Researcher: The target is a fibronectin type-III domain-containing protein from Marinifilum: MKNHWTIISKYMLLILMVCNFSSCDNDDTKELEVEIILNKVSYLEFYDSERYQFSWDVESEEHHDFKYSLLLGTTGDNLEVKAKNLEQKYYDVKELEVGTTYYWQVEVIHRGITKKSHISVYKVYDVNDNSLR

The starting nanobody, numbered sequentially: QVQLQESGGGLVQPGGSLRLSCAASGSISSIDILGWYRQPPGKQREWVATIDKDGTTDYADSVKGRFAISRDNAKNTVYLQMNDLKPEDTAVYYCNALTPNDDSWGQGTQVTVSS

In silico complex, binder last:
Amino acid sequence: MKNHWTIISKYMLLILMVCNFSSCDNDDTKELEVEIILNKVSYLEFYDSERYQFSWDVESEEHHDFKYSLLLGTTGDNLEVKAKNLEQKYYDVKELEVGTTYYWQVEVIHRGITKKSHISVYKVYDVNDNSLR
Amino acid sequence: QVQLQESGGGLVQPGGSLRLSCAASGSISSIDILGWYRQPPGKQREWVATIDKDGTTDYADSVKGRFAISRDNAKNTVYLQMNDLKPEDTAVYYCNALTPNDDSWGQGTQVTVSS
């Protein structure tokens, strides 16, 4: 029996348990009264840099100082925090793998209460030639 | 530009099943990402499932284990098998093809799960 496979199985179980706990906690808490709108991911090329801009909007009856987290992953059931404590409604990711499909989501935070958006999908094509998009 | 047309929606009781079809006007064999999305009443469109050209699938947590996406490149058709349907699955379902040049969307098919 190979020890490497047993170790990998244990890590995968721990990762799944953490994700499940986070999902279960969201089911039991009150939600923020906001609507989160995910925008299309923008490929930006300016000067000597290339980046992918993830942006969103938030609709709320009252204007609050919200904080945001961007969650990003390569599978729809295992998104990880890419950026947190954001004050702006965007985040630029400098390196994404060409040919990879990304799943992303935004979490809005106010006074310790959070709400997650739906998940959106983005496929990275050829980042070296904007004319091929 | 690929044109997409959904069919197979309807009214079904909780616990029932439906199979959605999405016919494409052209070849889908070169399309990297095909997917299903849904828009529940009064809510934004949300992701349901994706299938890539290698046949790798992924699902939203709310449908995992109940829904199955598949593609038939020979028939230029994408399917969504929906089992154990629940009232919260009520939505307009949209087929999507993600290409390097643009996103192609169908016009949607209504699924209503009610007793």
């Amino acid at each position: 029996m190979k020890n490497h496979w047993t170790i990998i199985s244990k890590y995968m179980l721990l990762i799944l348990m953490v994700c499940n706990f986070s999902s279960c906690d969201n089911d039991d808490t009150k939600e923020l009264e906001v609507e989160i709108i995910l925008n299309k991911v923008s490929y930006l090329e300016f000067y000597d840099s290339e980046r992918y801009q993830f942006s969103w909007d938030v609709e709320s009856e009252e204007h609050h100082d919200f904080k945001y987290s961007l969650l990003l992953g390569t599978t729809g059931d295992n998104l990880e925090v890419k950026a947190k404590n954001l004050e702006q409604k965007y985040y630029d990711v400098k390196e994404l793998e060409v040919g990879t499909t990304y799943y992303w989501q935004v979490e809005v935070i106010h006074r310790g209460i959070t709400k997650k958006s739906h998940i959106s999908v983005y496929k990275v094509y050829d980042v070296n030639d904007n004319s091929l998009r | 530009q690929v044109q997409l047309q959904e069919s197979g929606g309807g009214l079904v009781q909780p616990g029932g099943s439906l199979r959605l079809s999405c016919a494409a006007s052209g070849s889908i064999s070169s399309i990297d990402i095909l997917g299903w999305y849904r828009q529940p009443p009064g809510k934004q469109r949300e992701w349901v499932a994706t299938i890539d050209k290698d046949g790798t699938t992924d699902y939203a947590d709310s449908v995992k284990g109940r829904f199955a996406i598949s593609r038939d490149n020979a028939k230029n058709t994408v399917y969504l098998q929906m089992n154990d349907l629940k009232p919260e699955d009520t939505a307009v379902y949209y087929c999507n093809a993600l290409t390097p040049n643009d996103d192609s969307w169908g016009q949607g098919t209504q699924v209503t799960v009610s007793s």

Modeller: All structures and binding outcomes here come from computation, not measurement.

Researcher: Do D32Y, D58L and P100M together improve recognition of the target?

Modeller: No, predicted recognition worsens sharply. In the reference, our best design so far, binder Asp32 forms a salt bridge with target Lys123, Asp58 hydrogen-bonds to the target's Gly76 backbone, and Pro100 rests against target Tyr125. Losing those polar links may hurt, but the variant has no reliable pose to inspect.

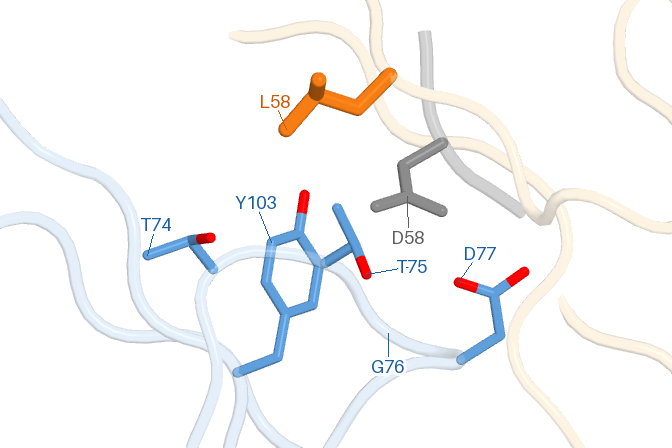
D58L near target Gly76, Asp77 and Tyr103, with the old side chain gray, the new one orange and target residues blue. These views use one predicted model apiece and draw its polar contacts as dashes; the text counts only contacts that most of the models share.

Researcher: Is L98I an upgrade?

Modeller: No, more of a predicted sidegrade. This CDR3 position trades a backbone hydrogen bond with target Tyr125 for packing against target Val121, apparently an even exchange.

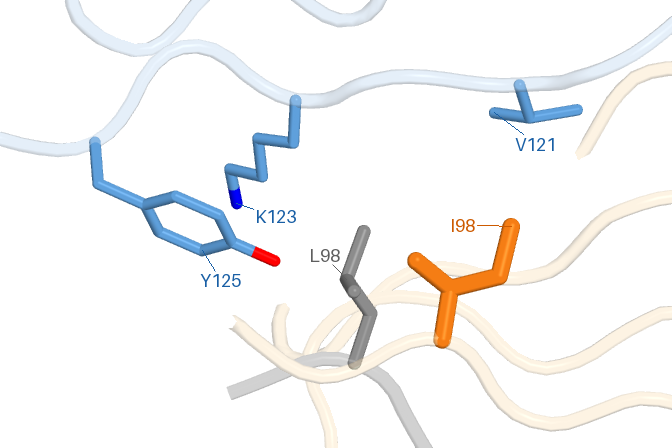
L98I beside target Val121, Lys123 and Tyr125.

Researcher: Does P100K tighten or loosen the modelled complex?

Modeller: Neither; it is about unchanged. Lys100 keeps the packing on target Tyr125, adds a backbone hydrogen bond to it and reaches target Leu132. Binder Asp32 also meets Tyr125, but Ile33 loses target Thr101, perhaps offsetting the gains.

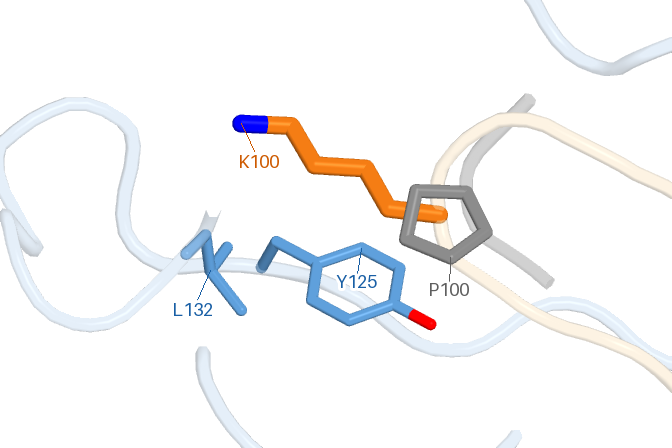
P100K near target Tyr125 and Leu132, with the old binder overlaid on the new pose.

Researcher: Would a variant with I33W, T99I and D103K bind better or worse?

Modeller: Worse than the reference, by prediction. Binder Ile33 packs against target Thr101 and Lys123, while Thr99 and Asp103 only graze the target. Tryptophan could crowd position 33, though no dependable pose shows it.

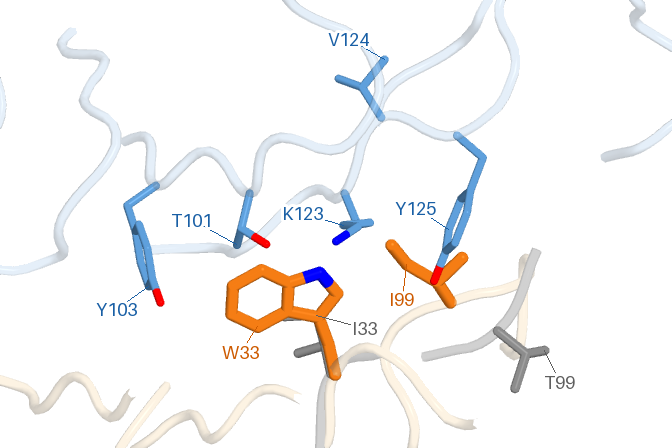
I33W and T99I on the reference pose, near target Thr101, Lys123 and Tyr125.

Researcher: Do I33M, L98F and P100I improve recognition?

Modeller: No, computed recognition worsens. The side chains remain hydrophobic but change shape where the binder meets target Thr101, Lys123 and Tyr125. The placement is uncertain, so the contacts offer no explanation.

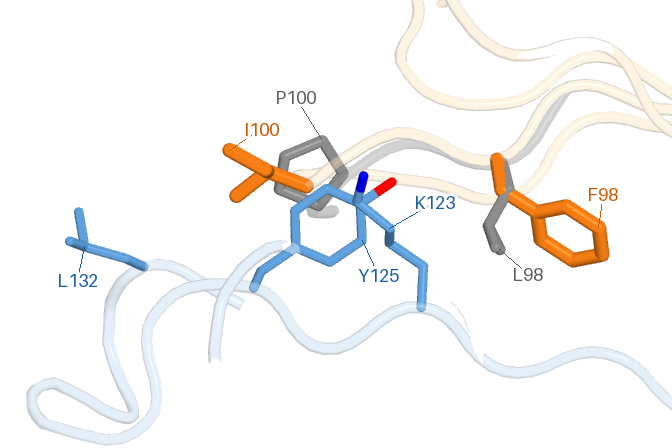
P100I and L98F on the reference pose, near target Tyr125 and Leu132.

Researcher: Are D32T, I33L and L98K an upgrade?

Modeller: No, a large predicted downgrade, without a trustworthy pose. Threonine cannot keep the salt bridge to target Lys123, and Lys98 puts a positive charge nearby. Either could contribute, as could reshaping position 33.

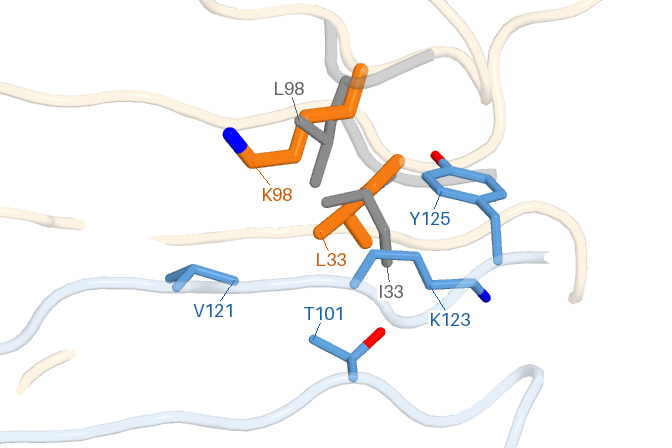
L98K and I33L on the reference pose, near target Thr101, Val121 and Lys123.

Researcher: Do D32S, T50P, L98F and D103L tighten or loosen the complex?

Modeller: They loosen it greatly in the model, leaving no settled pose. The salt bridge goes again, and proline removes the hydrogen bond from binder Thr50 to target Tyr103 and may distort the binder's strand. The causes cannot be separated.

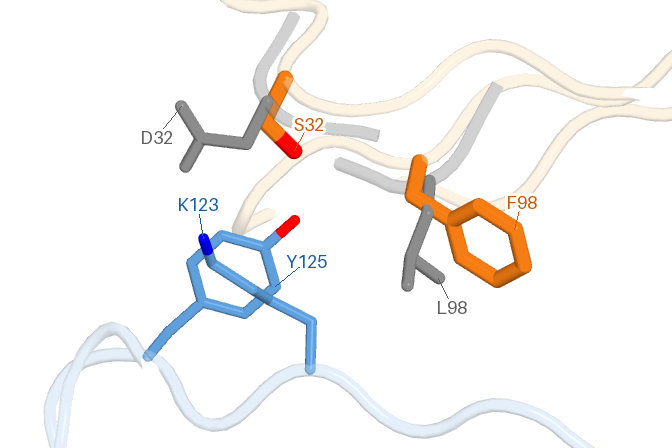
L98F and D32S on the reference pose, near target Lys123 and Tyr125.

Researcher: Would D58A, T99E and D103Q bind better or worse?

Modeller: The prediction is worse, with uncertain docking. Binder Asp58 has the most to lose, since it packs against target Thr75 and Tyr103 and bonds to Gly76. Alanine's small, nonpolar side chain may be the problem.

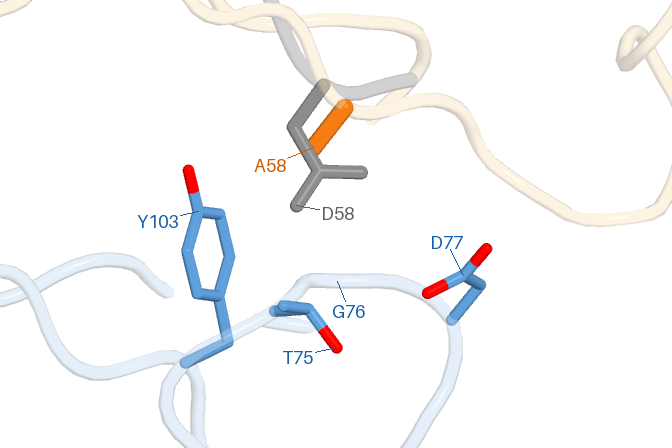
D58A beside target Thr75, Gly76 and Tyr103.

Researcher: Does P100Y improve recognition?

Modeller: Yes, predicted recognition improves, and this becomes the reference. Tyr100 packs against target Tyr125 and Leu132 and forms a backbone hydrogen bond with Tyr125. Binder Asp32 now touches and hydrogen-bonds to Tyr125 too. Lysine made similar contacts at 100 without benefit, so the ring's broad surface or Asp32's extra bond may be the difference.

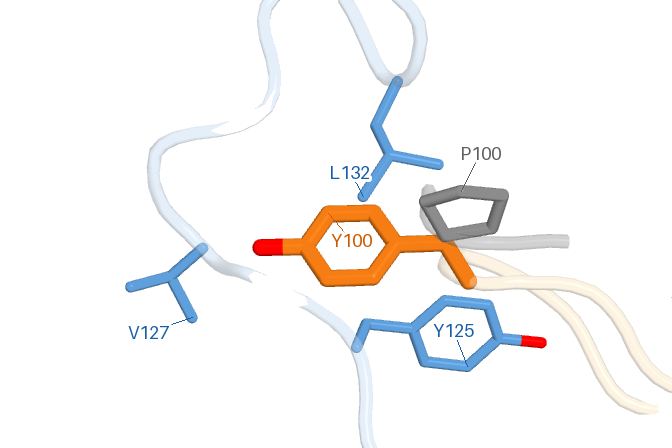
P100Y beside target Tyr125, Val127 and Leu132.

Researcher: Is L98I an upgrade on this background?

Modeller: No, again a computed sidegrade, so leucine stays. Leu98 now packs against target Val121, and isoleucine simply does the same.

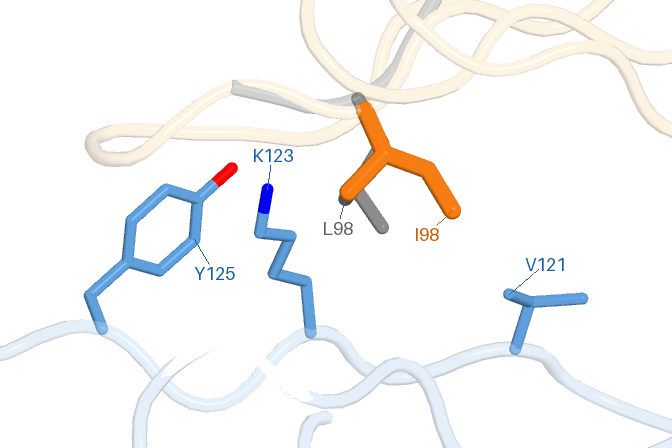
L98I near target Val121 and Tyr125.

Researcher: Do S30P, D54S, T99E and Y100F tighten or loosen the complex?

Modeller: They tighten the modelled complex, and all carry forward. Phe100 keeps tyrosine's contacts, so the hydroxyl looks dispensable. Binder Asn101 gains packing on target Tyr122 and a hydrogen bond to the Lys123 backbone, while Asp32 loses its packing on Tyr125. Positions 30 and 54 have no lasting contact and 99 only brushes Tyr125, so no substitution earns sole credit.

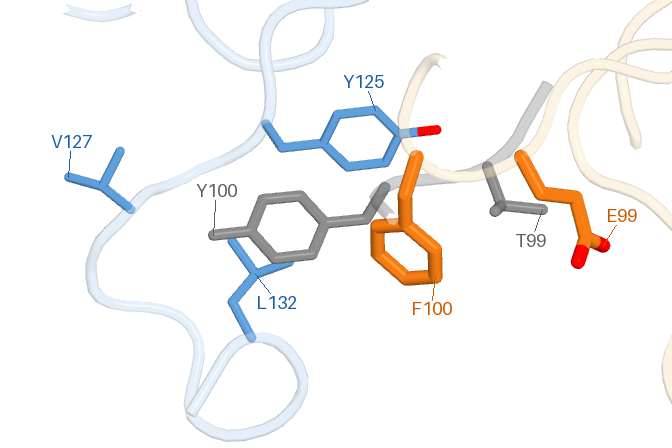
Y100F and T99E near target Tyr125 and Leu132.

Researcher: Would I33T, D58T and N101I bind better or worse?

Modeller: Far worse, the model predicts, with no convincing pose. Threonine offers less hydrophobic surface to target Thr101 and Lys123, and isoleucine lacks the amide that Asn101 bonds with. Thr58 could still hydrogen-bond, but its own effect is unknown.

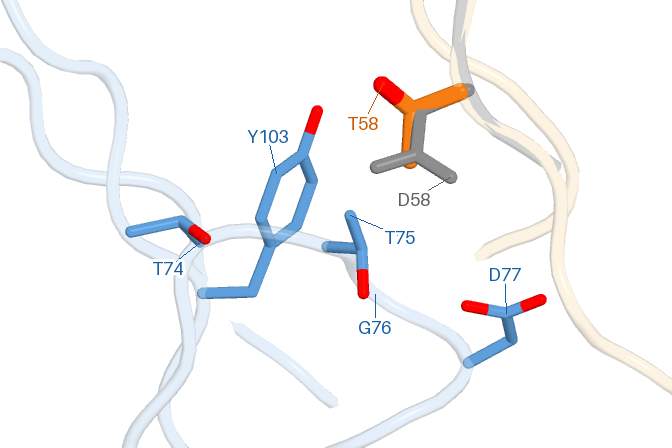
D58T on the reference pose, near target Gly76, Asp77 and Tyr103.

Researcher: Do I28D, K53L and D58S improve recognition?

Modeller: Yes, computed recognition improves, making this the reference. Ser58 gives up target Thr75 but keeps the Gly76 hydrogen bond and Tyr103 packing, with no negative charge beside target Asp77. Relieved repulsion is plausible, though positions 28 and 53, which make no stable contact, also change.

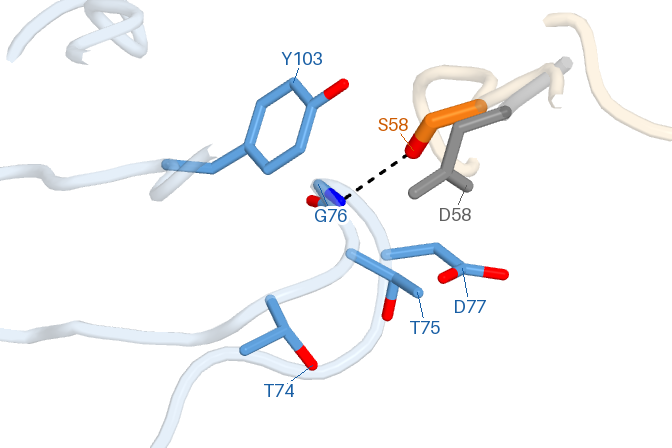
D58S beside target Gly76, Asp77 and Tyr103.

Researcher: Are Y59I, L98I and D103H an upgrade?

Modeller: Yes, a predicted upgrade, and all are kept. Binder His103 hydrogen-bonds to the target's Val121 backbone, where aspartate had no steady contact, and framework Gln44 bonds to the target's Lys116 backbone. Binder Ile33 loses target Thr101, and Thr50 its bond to target Tyr103. Ile98 still packs on Val121 and was neutral alone, and Ile59 hardly meets the target, so histidine is the likeliest contributor, though it is never tried alone.

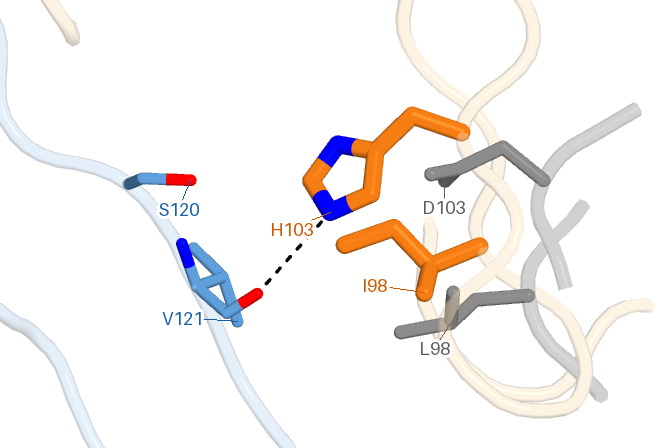
L98I and D103H beside target Ser120 and Val121.

Researcher: Do D32N, I33P, S58A and N101W tighten or loosen the complex?

Modeller: They loosen it greatly in the prediction, and no clear pose emerges. The binder loses the charge that pairs with target Lys123 and the side chains that bond to the Gly76 and Lys123 backbones. Proline may also disturb CDR1.

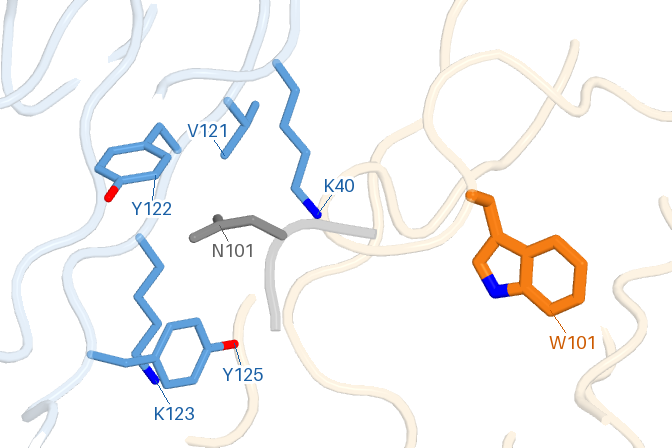
N101W on the reference pose, near target Tyr122, Lys123 and Tyr125.

Researcher: Which design is best overall?

Modeller: The variant that adds Y59I, L98I and D103H has a confidently modelled interface and is predicted to bind far better than the start: QVQLQESGGGLVQPGGSLRLSCAASGSDSPIDILGWYRQPPGKQREWVATIDLSGTTSIADSVKGRFAISRDNAKNTVYLQMNDLKPEDTAVYYCNAIEFNDHSWGQGTQVTVSS

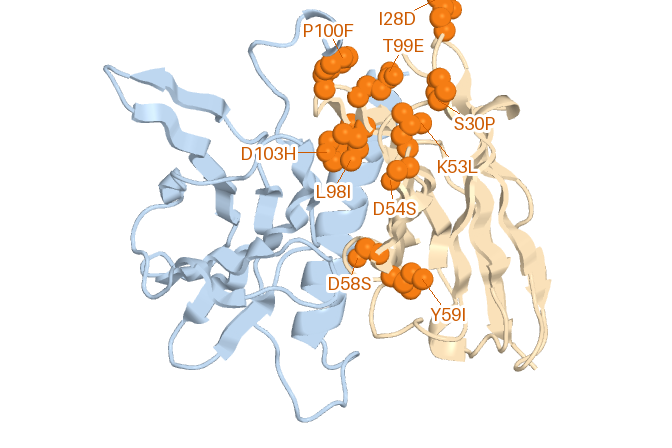
The final complex, target pale blue and binder pale orange, with side chains that differ from the start as orange spheres.

Researcher: What does this target want from a binder?

Modeller: The predictions favor a CDR3 lying along target residues 121 to 125. That means leucine or isoleucine at 98 against Val121, an aromatic ring at 100 against Tyr125 and Leu132, and polar Asn101 and His103 bonding to the target's backbone.

In CDR1 they favor Asp32 and Ile33 at target Lys123, and in CDR2 a small, neutral hydrogen-bond donor at 58 for target Gly76. Framework Trp47 packs against target Tyr103 and Ile119, while binder Lys64 and Asp102 pair with target Asp77 and Lys40, respectively.

They argue against removing the charge at 32, replacing Ile33, or putting nonpolar side chains at 58 or 101, although all of that evidence comes from combined substitutions.